User: What surface of the target does this binder cover?

Expert: It covers a largely hydrophobic, helical surface and its bordering loops on a TerB family tellurite resistance protein from Aquabacterium.

User: The target is: MTDTNKLNLSTEQVQALVAAMLSVARIDGVHPAEEALIASFHQEQAGSPAADLNALLPLVEGEQPLAKLAADQDFAETLVRLCVMTGYADGHLSEPEWSHIQALAQRSQVSSERAQEIRTEVKDLLVASLSHLPDPESVANVAKTL

The starting 75-residue minibinder is: QKEKILKKLEKLYKRFNKESKYTKSEIKKEFEEKYDKFLELMEKKDGDDEDLIKSLLQFIIFVLFFIYLKKVFNN

Computed backbone of the complex, before any changes:
Amino acid sequence: MTDTNKLNLSTEQVQALVAAMLSVARIDGVHPAEEALIASFHQEQAGSPAADLNALLPLVEGEQPLAKLAADQDFAETLVRLCVMTGYADGHLSEPEWSHIQALAQRSQVSSERAQEIRTEVKDLLVASLSHLPDPESVANVAKTL
Amino acid sequence: QKEKILKKLEKLYKRFNKESKYTKSEIKKEFEEKYDKFLELMEKKDGDDEDLIKSLLQFIIFVLFFIYLKKVFNN
């Protein structure tokens, strides 16, 4: 580990993050804004245009690719956090998305307890982003869906 | 009331423009579509306040997700 305070992502790590986020983004159908973000960052990191992102999905469909990468715990938790944020992109993390993320976390050797902590951290960030708005009843009702 | 929401929206808009200076036009297009949808909801006098806050939340999530992706991938 050359620098644990700085995420120096390998090509395999970049591909796994992209594949994981894409698999979450497609659970509830096509999400153009999410896919555009994911595609843009993959293209910047890979240095090649127009790669078919679908070709990356096998990286997260089997247990062995993620298990090998999970030796880097910071990477594994980053993968889970990005997947949670991807799932929240439409303002709600659906049960099918969360179940899928929990499976990815398990395969990445992130405990179910730690995955829940990461989800709670993201939820708290989103709730905090709403805390200075008027109409606290409406804010509370929206926050309940997170 | 709506002024506080607009102020927060303007801060997010400025933050996104600062962070996205060299970003692909597709991402800027998606951002502008969400911004325009939010402005449409703001102009409806009988609009549901929960719908407006949900739309603002989606906008916040898009900006925060973009910033976080930049941090993870670009260091």

How should I read the comparisons?

Expert: All structures and outcomes are computed, with no experimental confirmation. Each round is compared with the parent, the best design so far. Edits come together, so individual causes are inferences. Edits and bare positions refer to the binder, and names like Leu37 to the target. The binder's third helix supplies most contacts.

User: Are lysine 8 to glutamine, glutamate 30 to aspartate and glutamate 50 to glutamine likely to harm binding?

Expert: Yes, likely very harmful. Position 8, in the first helix, keeps its hydrogen bond to the Ser129 backbone. But position 30, in the second, leaves Ala33, position 50 loses its hydrogen bond to Asn141, and the binder shifts.

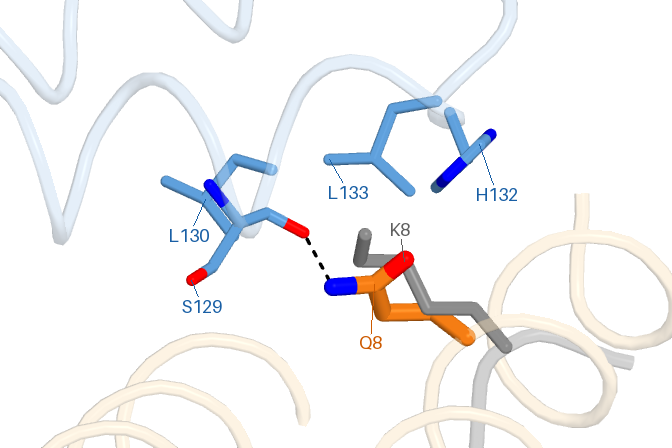
Lysine 8 to glutamine near Ser129 and His132, with the old side chain gray, the new orange and target residues blue. Dashes in these pictures mark polar contacts in a single prediction; the text follows the consensus of the predictions, so the two can differ.

User: Are leucine 57 to proline, leucine 64 to phenylalanine and lysine 70 to glutamate an upgrade?

Expert: No, a large predicted downgrade. The original residues touch Leu130, Leu125 and Phe41 respectively, but the variant cannot be placed reliably. Proline plausibly disrupts the third helix.

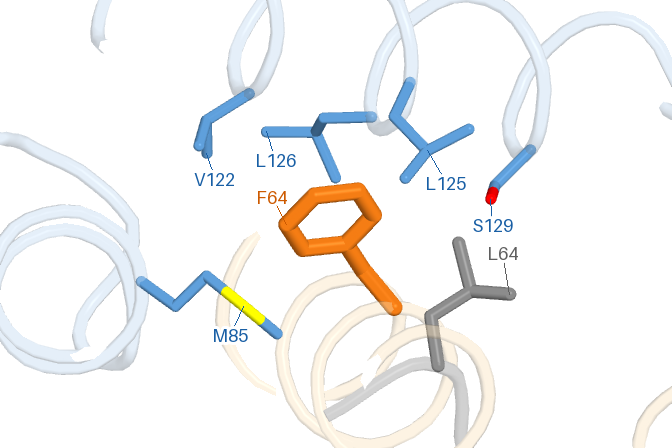
Leucine 64 to phenylalanine near Leu125 and Met85.

User: Would lysine 4 to arginine, leucine 69 to tryptophan and lysine 70 to phenylalanine leave binding unaffected?

Expert: No, predicted binding drops sharply. Tryptophan trades leucine's contacts with Met21, Leu37 and Leu82 for Gln45, retaining Phe41, which suggests it is too bulky for that hollow. Positions 4 and 70 lose Pro134 and Phe41.

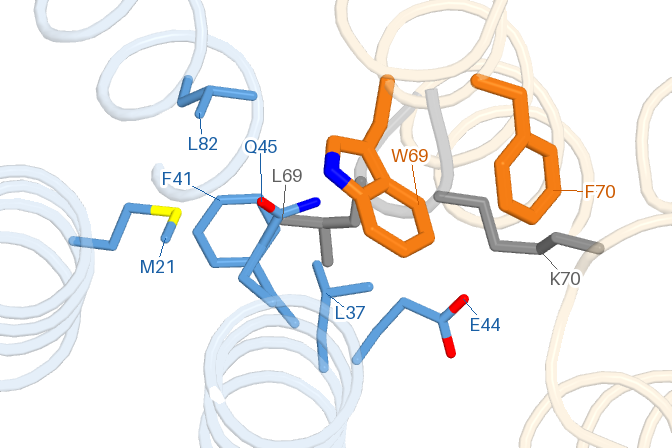
Leucine 69 to tryptophan and lysine 70 to phenylalanine near Phe41.

User: Are aspartate 49 to lysine, isoleucine 61 to methionine and leucine 64 to isoleucine likely to hurt?

Expert: Yes, likely harmful, although lysine turns a like-charge pairing with Asp135 into a salt bridge. Position 64 keeps Leu125, but 61 loses Ala89 and the unedited 53 loses Leu130. Lost packing may outweigh the better charge match.

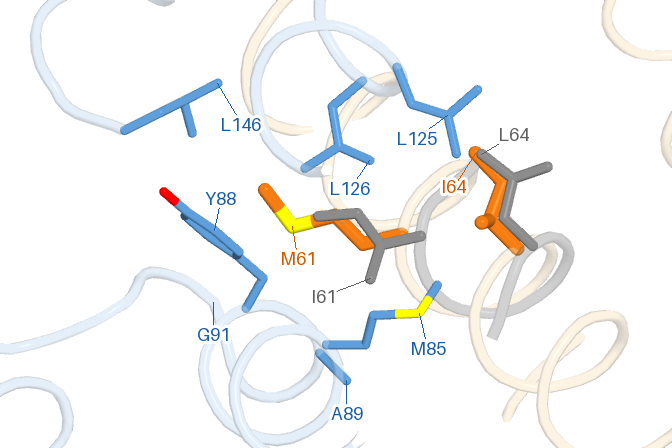
Isoleucine 61 to methionine and leucine 64 to isoleucine near Tyr88 and Leu125.

User: Would glutamine 1 to asparagine, isoleucine 53 to valine and lysine 70 to arginine be an upgrade?

Expert: No, a steep downgrade in the predictions, with no dependable binding arrangement. Isoleucine nestles among Leu130, Ser138, Val139 and Val142, which valine may underfill, but positions 1 and 70 also touch the target in the parent, so the cause is uncertain.

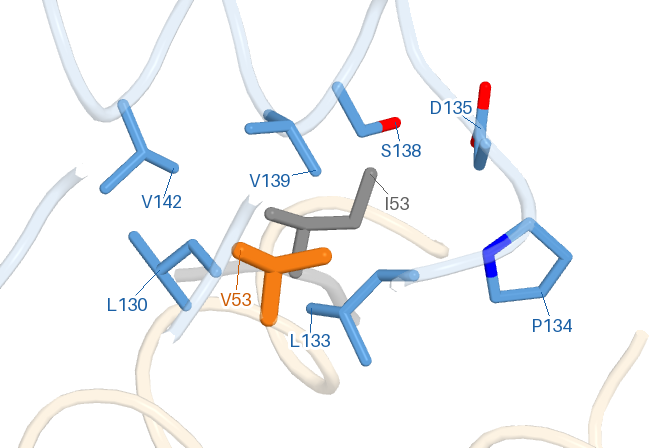
Isoleucine 53 to valine near Leu130, Val139 and Val142.

User: Is binding unaffected by isoleucine 53 to phenylalanine, phenylalanine 65 to asparagine and asparagine 75 to arginine?

Expert: No, it is expected to drop. The ring at 53 swaps Leu130 and Val139 for Leu133 and Asp135. Asparagine 65 hydrogen-bonds to Glu34 and the Met85 backbone but gives up Met21, Leu37 and Thr86, probably a poor trade on a greasy patch. The binder's tail loses Lys6.

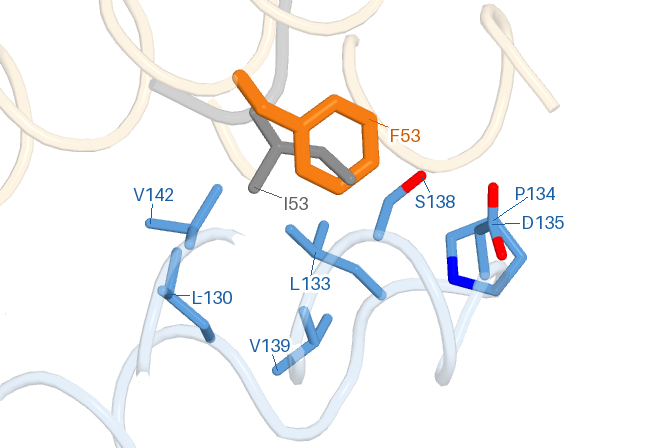
Isoleucine 53 to phenylalanine near Leu133 and Val142.

User: Are isoleucine 27 to valine, serine 55 to leucine and phenylalanine 65 to methionine likely to be harmful?

Expert: No, likely neutral, and the parent stays. Methionine loses Met21 but keeps Leu37, Met85 and Thr86, apparently replacing much of the ring's packing. Valine, in the second helix, holds Leu37 without Ser40, and 55 makes no lasting contact either way.

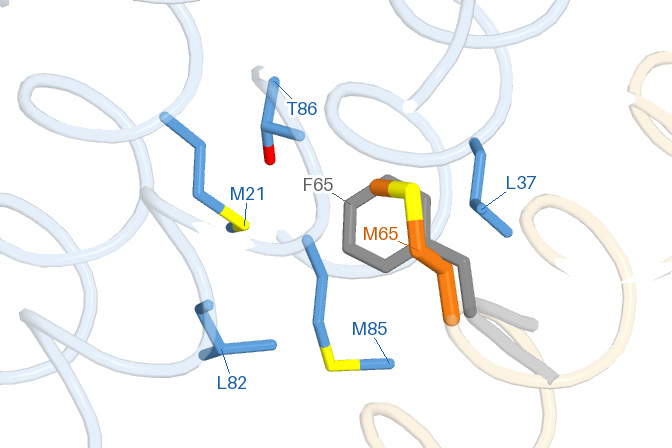
Phenylalanine 65 to methionine near Leu37, Met85 and Thr86.

User: Do lysine 8 to glutamate, glutamate 30 to isoleucine and isoleucine 61 to phenylalanine make an upgrade?

Expert: No, a predicted downgrade. Phenylalanine adds Met85 and Val122, and 30 keeps Ala33. However, 8 exchanges its hydrogen bond for contact with His132, perhaps because glutamate cannot donate one to the Ser129 backbone.

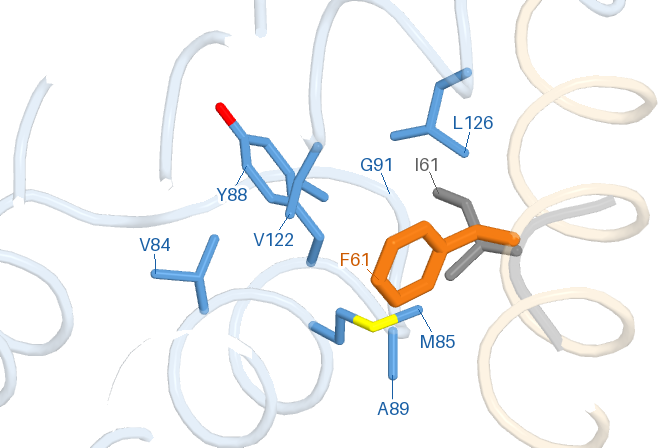
Isoleucine 61 to phenylalanine near Tyr88, Val122 and Leu126.

User: Would glutamine 1 to methionine, glutamate 30 to glutamine and glutamine 58 to lysine leave binding unchanged?

Expert: No, predicted binding rises, and this becomes the parent. Methionine adds Asp135 to its Pro134 contact, and glutamine 30 reaches Ala36 as well as Ala33. Lysine loses a hydrogen bond to the Asp90 backbone but stays against that acidic residue, where positive charge may help.

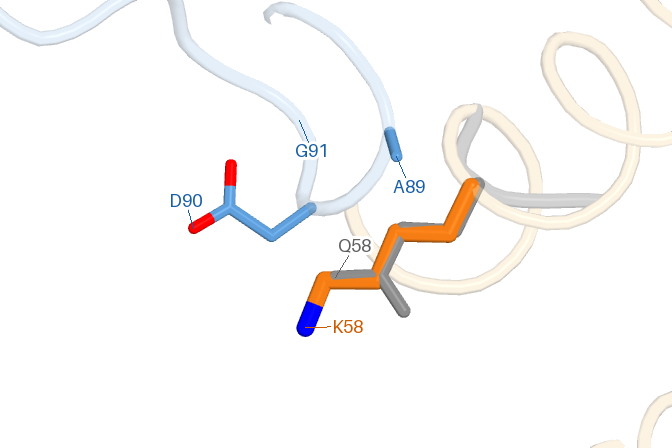
Glutamine 58 to lysine near Asp90.

User: Are lysine 8 to proline, isoleucine 27 to phenylalanine and lysine 71 to tyrosine likely to do harm?

Expert: Yes, likely severe harm. Tyrosine gains Leu7, but 27 loses Leu37 and Ser40. Proline forfeits hydrogen bonds to the Ser129 and Ser131 backbones and may distort the first helix.

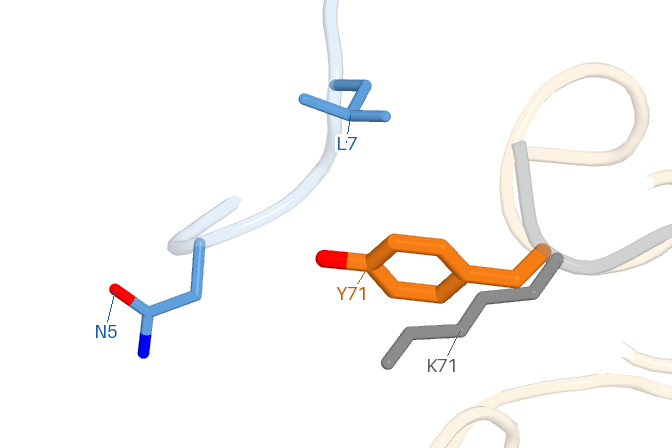
Lysine 71 to tyrosine near Asn5 and Leu7.

User: Are leucine 64 to phenylalanine, phenylalanine 65 to leucine and phenylalanine 66 to tryptophan an upgrade?

Expert: No, a computed downgrade. Position 64 adds Ser129, and 66 keeps Leu37 and Phe41. Leucine 65 loses Met21, Glu34 and Thr86, suggesting insufficient reach.

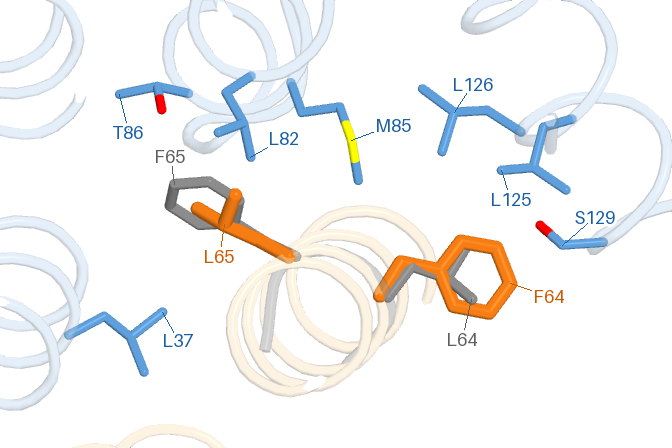
Phenylalanine 65 to leucine and leucine 64 to phenylalanine near Met85 and Leu125.

User: Would glutamine 30 to lysine, tyrosine 68 to phenylalanine and valine 72 to leucine leave binding as it is?

Expert: No, modelled binding falls. Position 30 loses Ala33 and Ala36, while 72 trades Leu7 for Leu82. Position 68 loses Arg81, a polar neighbour that may suit tyrosine's hydroxyl.

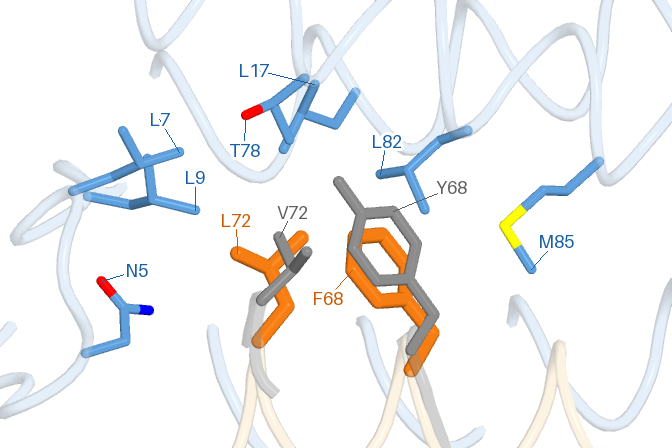
Valine 72 to leucine and tyrosine 68 to phenylalanine near Thr78 and Leu82.

User: Are phenylalanine 62 to tyrosine, phenylalanine 66 to proline and asparagine 74 to threonine likely to be damaging?

Expert: Yes, likely very damaging. Tyrosine trades Leu37 for Glu34, proline loses Leu37 and Phe41, and 74 loses its faint contacts. The binder shifts, plausibly because proline both removes a hydrophobic ring and strains the helix.

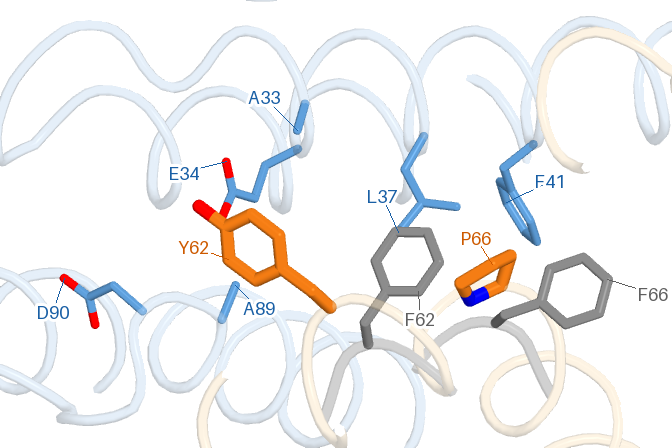
Phenylalanine 62 to tyrosine and phenylalanine 66 to proline near Ala33, Leu37 and Phe41.

User: Would lysine 4 to asparagine, isoleucine 5 to serine and leucine 57 to methionine be an upgrade?

Expert: No, a major predicted downgrade, with no trustworthy placement. In the parent, 4 touches Pro134, 5 grazes Leu133, and 57 lies against Leu126, Leu130 and Leu146. These contacts don't reveal which edit is responsible.

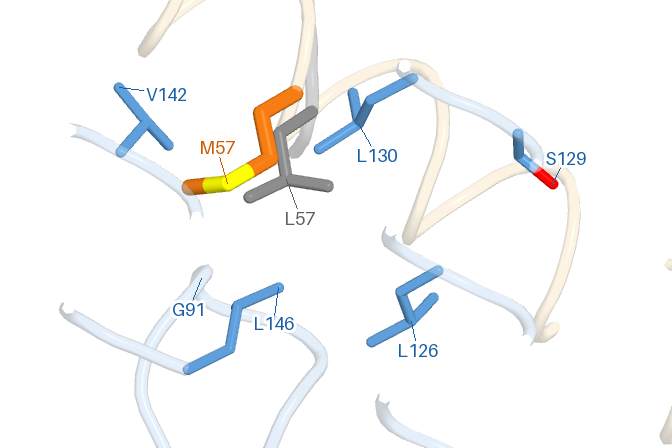
Leucine 57 to methionine near Leu126, Leu130 and Leu146.

User: Is binding unchanged by lysine 24 to arginine, leucine 57 to proline and phenylalanine 73 to isoleucine?

Expert: No, predicted binding falls steeply and the placement is uncertain. Loop position 24 is peripheral, but proline again interrupts the third helix. Isoleucine may also underfill the pocket that phenylalanine occupies among Leu9, Leu17, Met21 and Phe41.

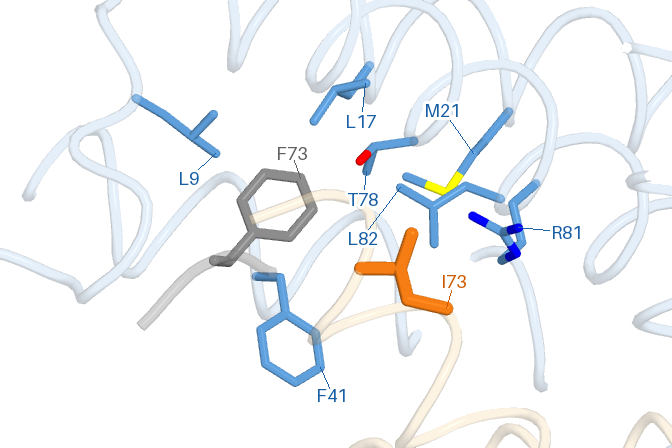
Phenylalanine 73 to isoleucine, overlaid on the parent's pose near Leu17 and Phe41.

User: Are aspartate 48 to threonine, isoleucine 60 to phenylalanine and isoleucine 61 to histidine likely to be harmful?

Expert: No, likely beneficial, and this becomes the parent. Phenylalanine adds Leu126 to its Ser129 contact. Histidine keeps Tyr88 and Leu126, reaches Ala89 and hydrogen-bonds to the Met85 backbone, so it may suit this spot by combining packing with polarity. Loop position 48 stays clear of the target.

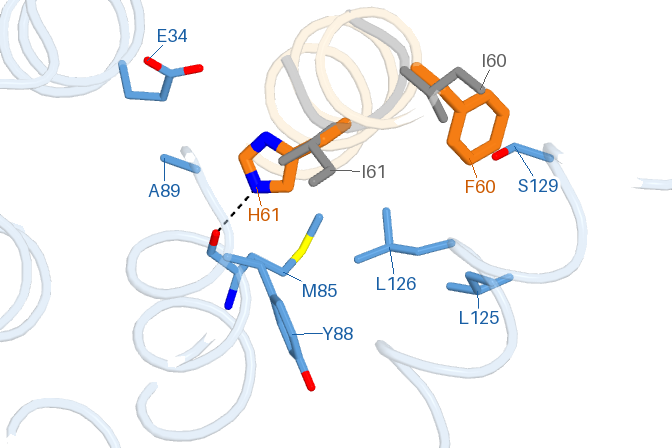
Isoleucine 61 to histidine and isoleucine 60 to phenylalanine near Met85, Tyr88 and Leu126.

User: Are arginine 15 to isoleucine, leucine 64 to phenylalanine and phenylalanine 65 to methionine an upgrade?

Expert: No, more of a predicted sidegrade, so the parent stays. Position 15 is off the interface, and 64 keeps Leu125 but loses Met85. Methionine sheds Met21, Glu34 and Ile38, yet again holds Leu37, Met85 and Thr86.

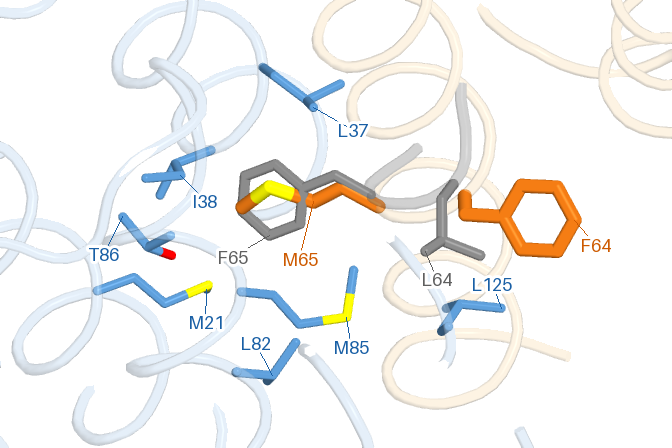
Phenylalanine 65 to methionine and leucine 64 to phenylalanine near Met85 and Leu125.

User: Would isoleucine 27 to valine, phenylalanine 60 to isoleucine and phenylalanine 65 to leucine leave binding unaffected?

Expert: No, it is predicted to drop. Position 27 loses Ser40, and 60 loses Leu126. Leucine 65 keeps only Leu37 and Met85. Like asparagine, and unlike methionine, it misses Thr86, again suggesting that reach matters.

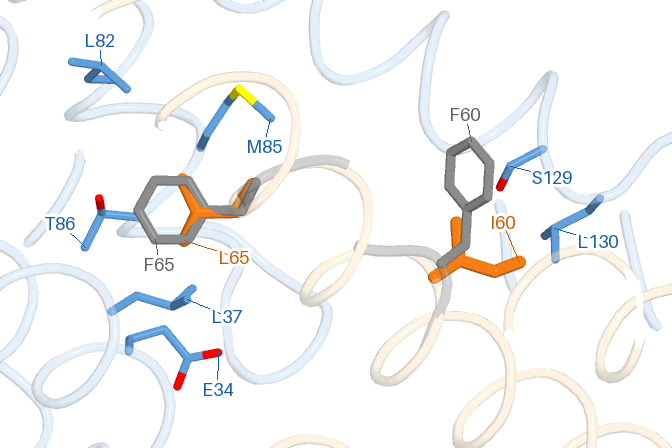
Phenylalanine 65 to leucine and phenylalanine 60 to isoleucine near Leu37, Thr86 and Ser129.

User: Which design is best overall?

Expert: The one carrying the edits from rounds 9 and 16, with a confidently modelled interface and better predicted binding than the start: MKEKILKKLEKLYKRFNKESKYTKSEIKKQFEEKYDKFLELMEKKDGTDEDLIKSLLKFFHFVLFFIYLKKVFNN

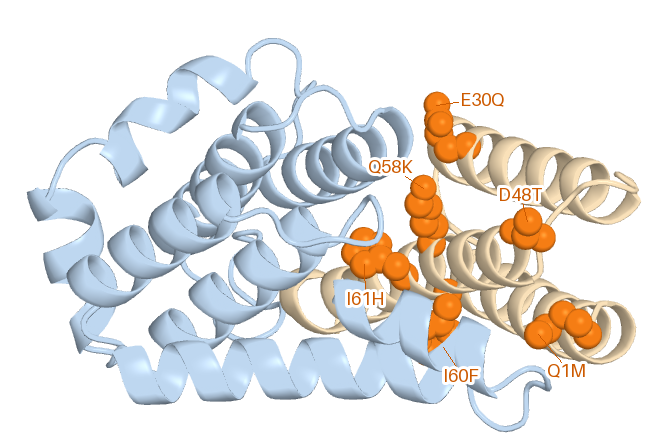
The whole final complex, with the target pale blue, the binder pale orange and side chains differing from the start as orange spheres.

User: What does this target want from a binder?

Expert: The predictions favor an unbroken third helix with well-fitted hydrophobic side chains. Isoleucine 53 and leucine 57 cover the Leu130 region, phenylalanines 62 and 66 and leucine 69 surround Leu37, tyrosine 68 meets Arg81, and phenylalanine 73 fills the Leu17 pocket. Position 65 suits phenylalanine or methionine, long enough to reach Thr86.

The improving groups of edits bring phenylalanine 60 and histidine 61 beside Leu126, along with methionine 1, glutamine 30 and lysine 58, though none is proven alone. At the rim, lysine 8 and glutamate 50 supply hydrogen bonds that seem worth keeping.

The predictions argue against helical prolines, extra bulk at 27 or 69, resizing 53, and leucine or asparagine at 65.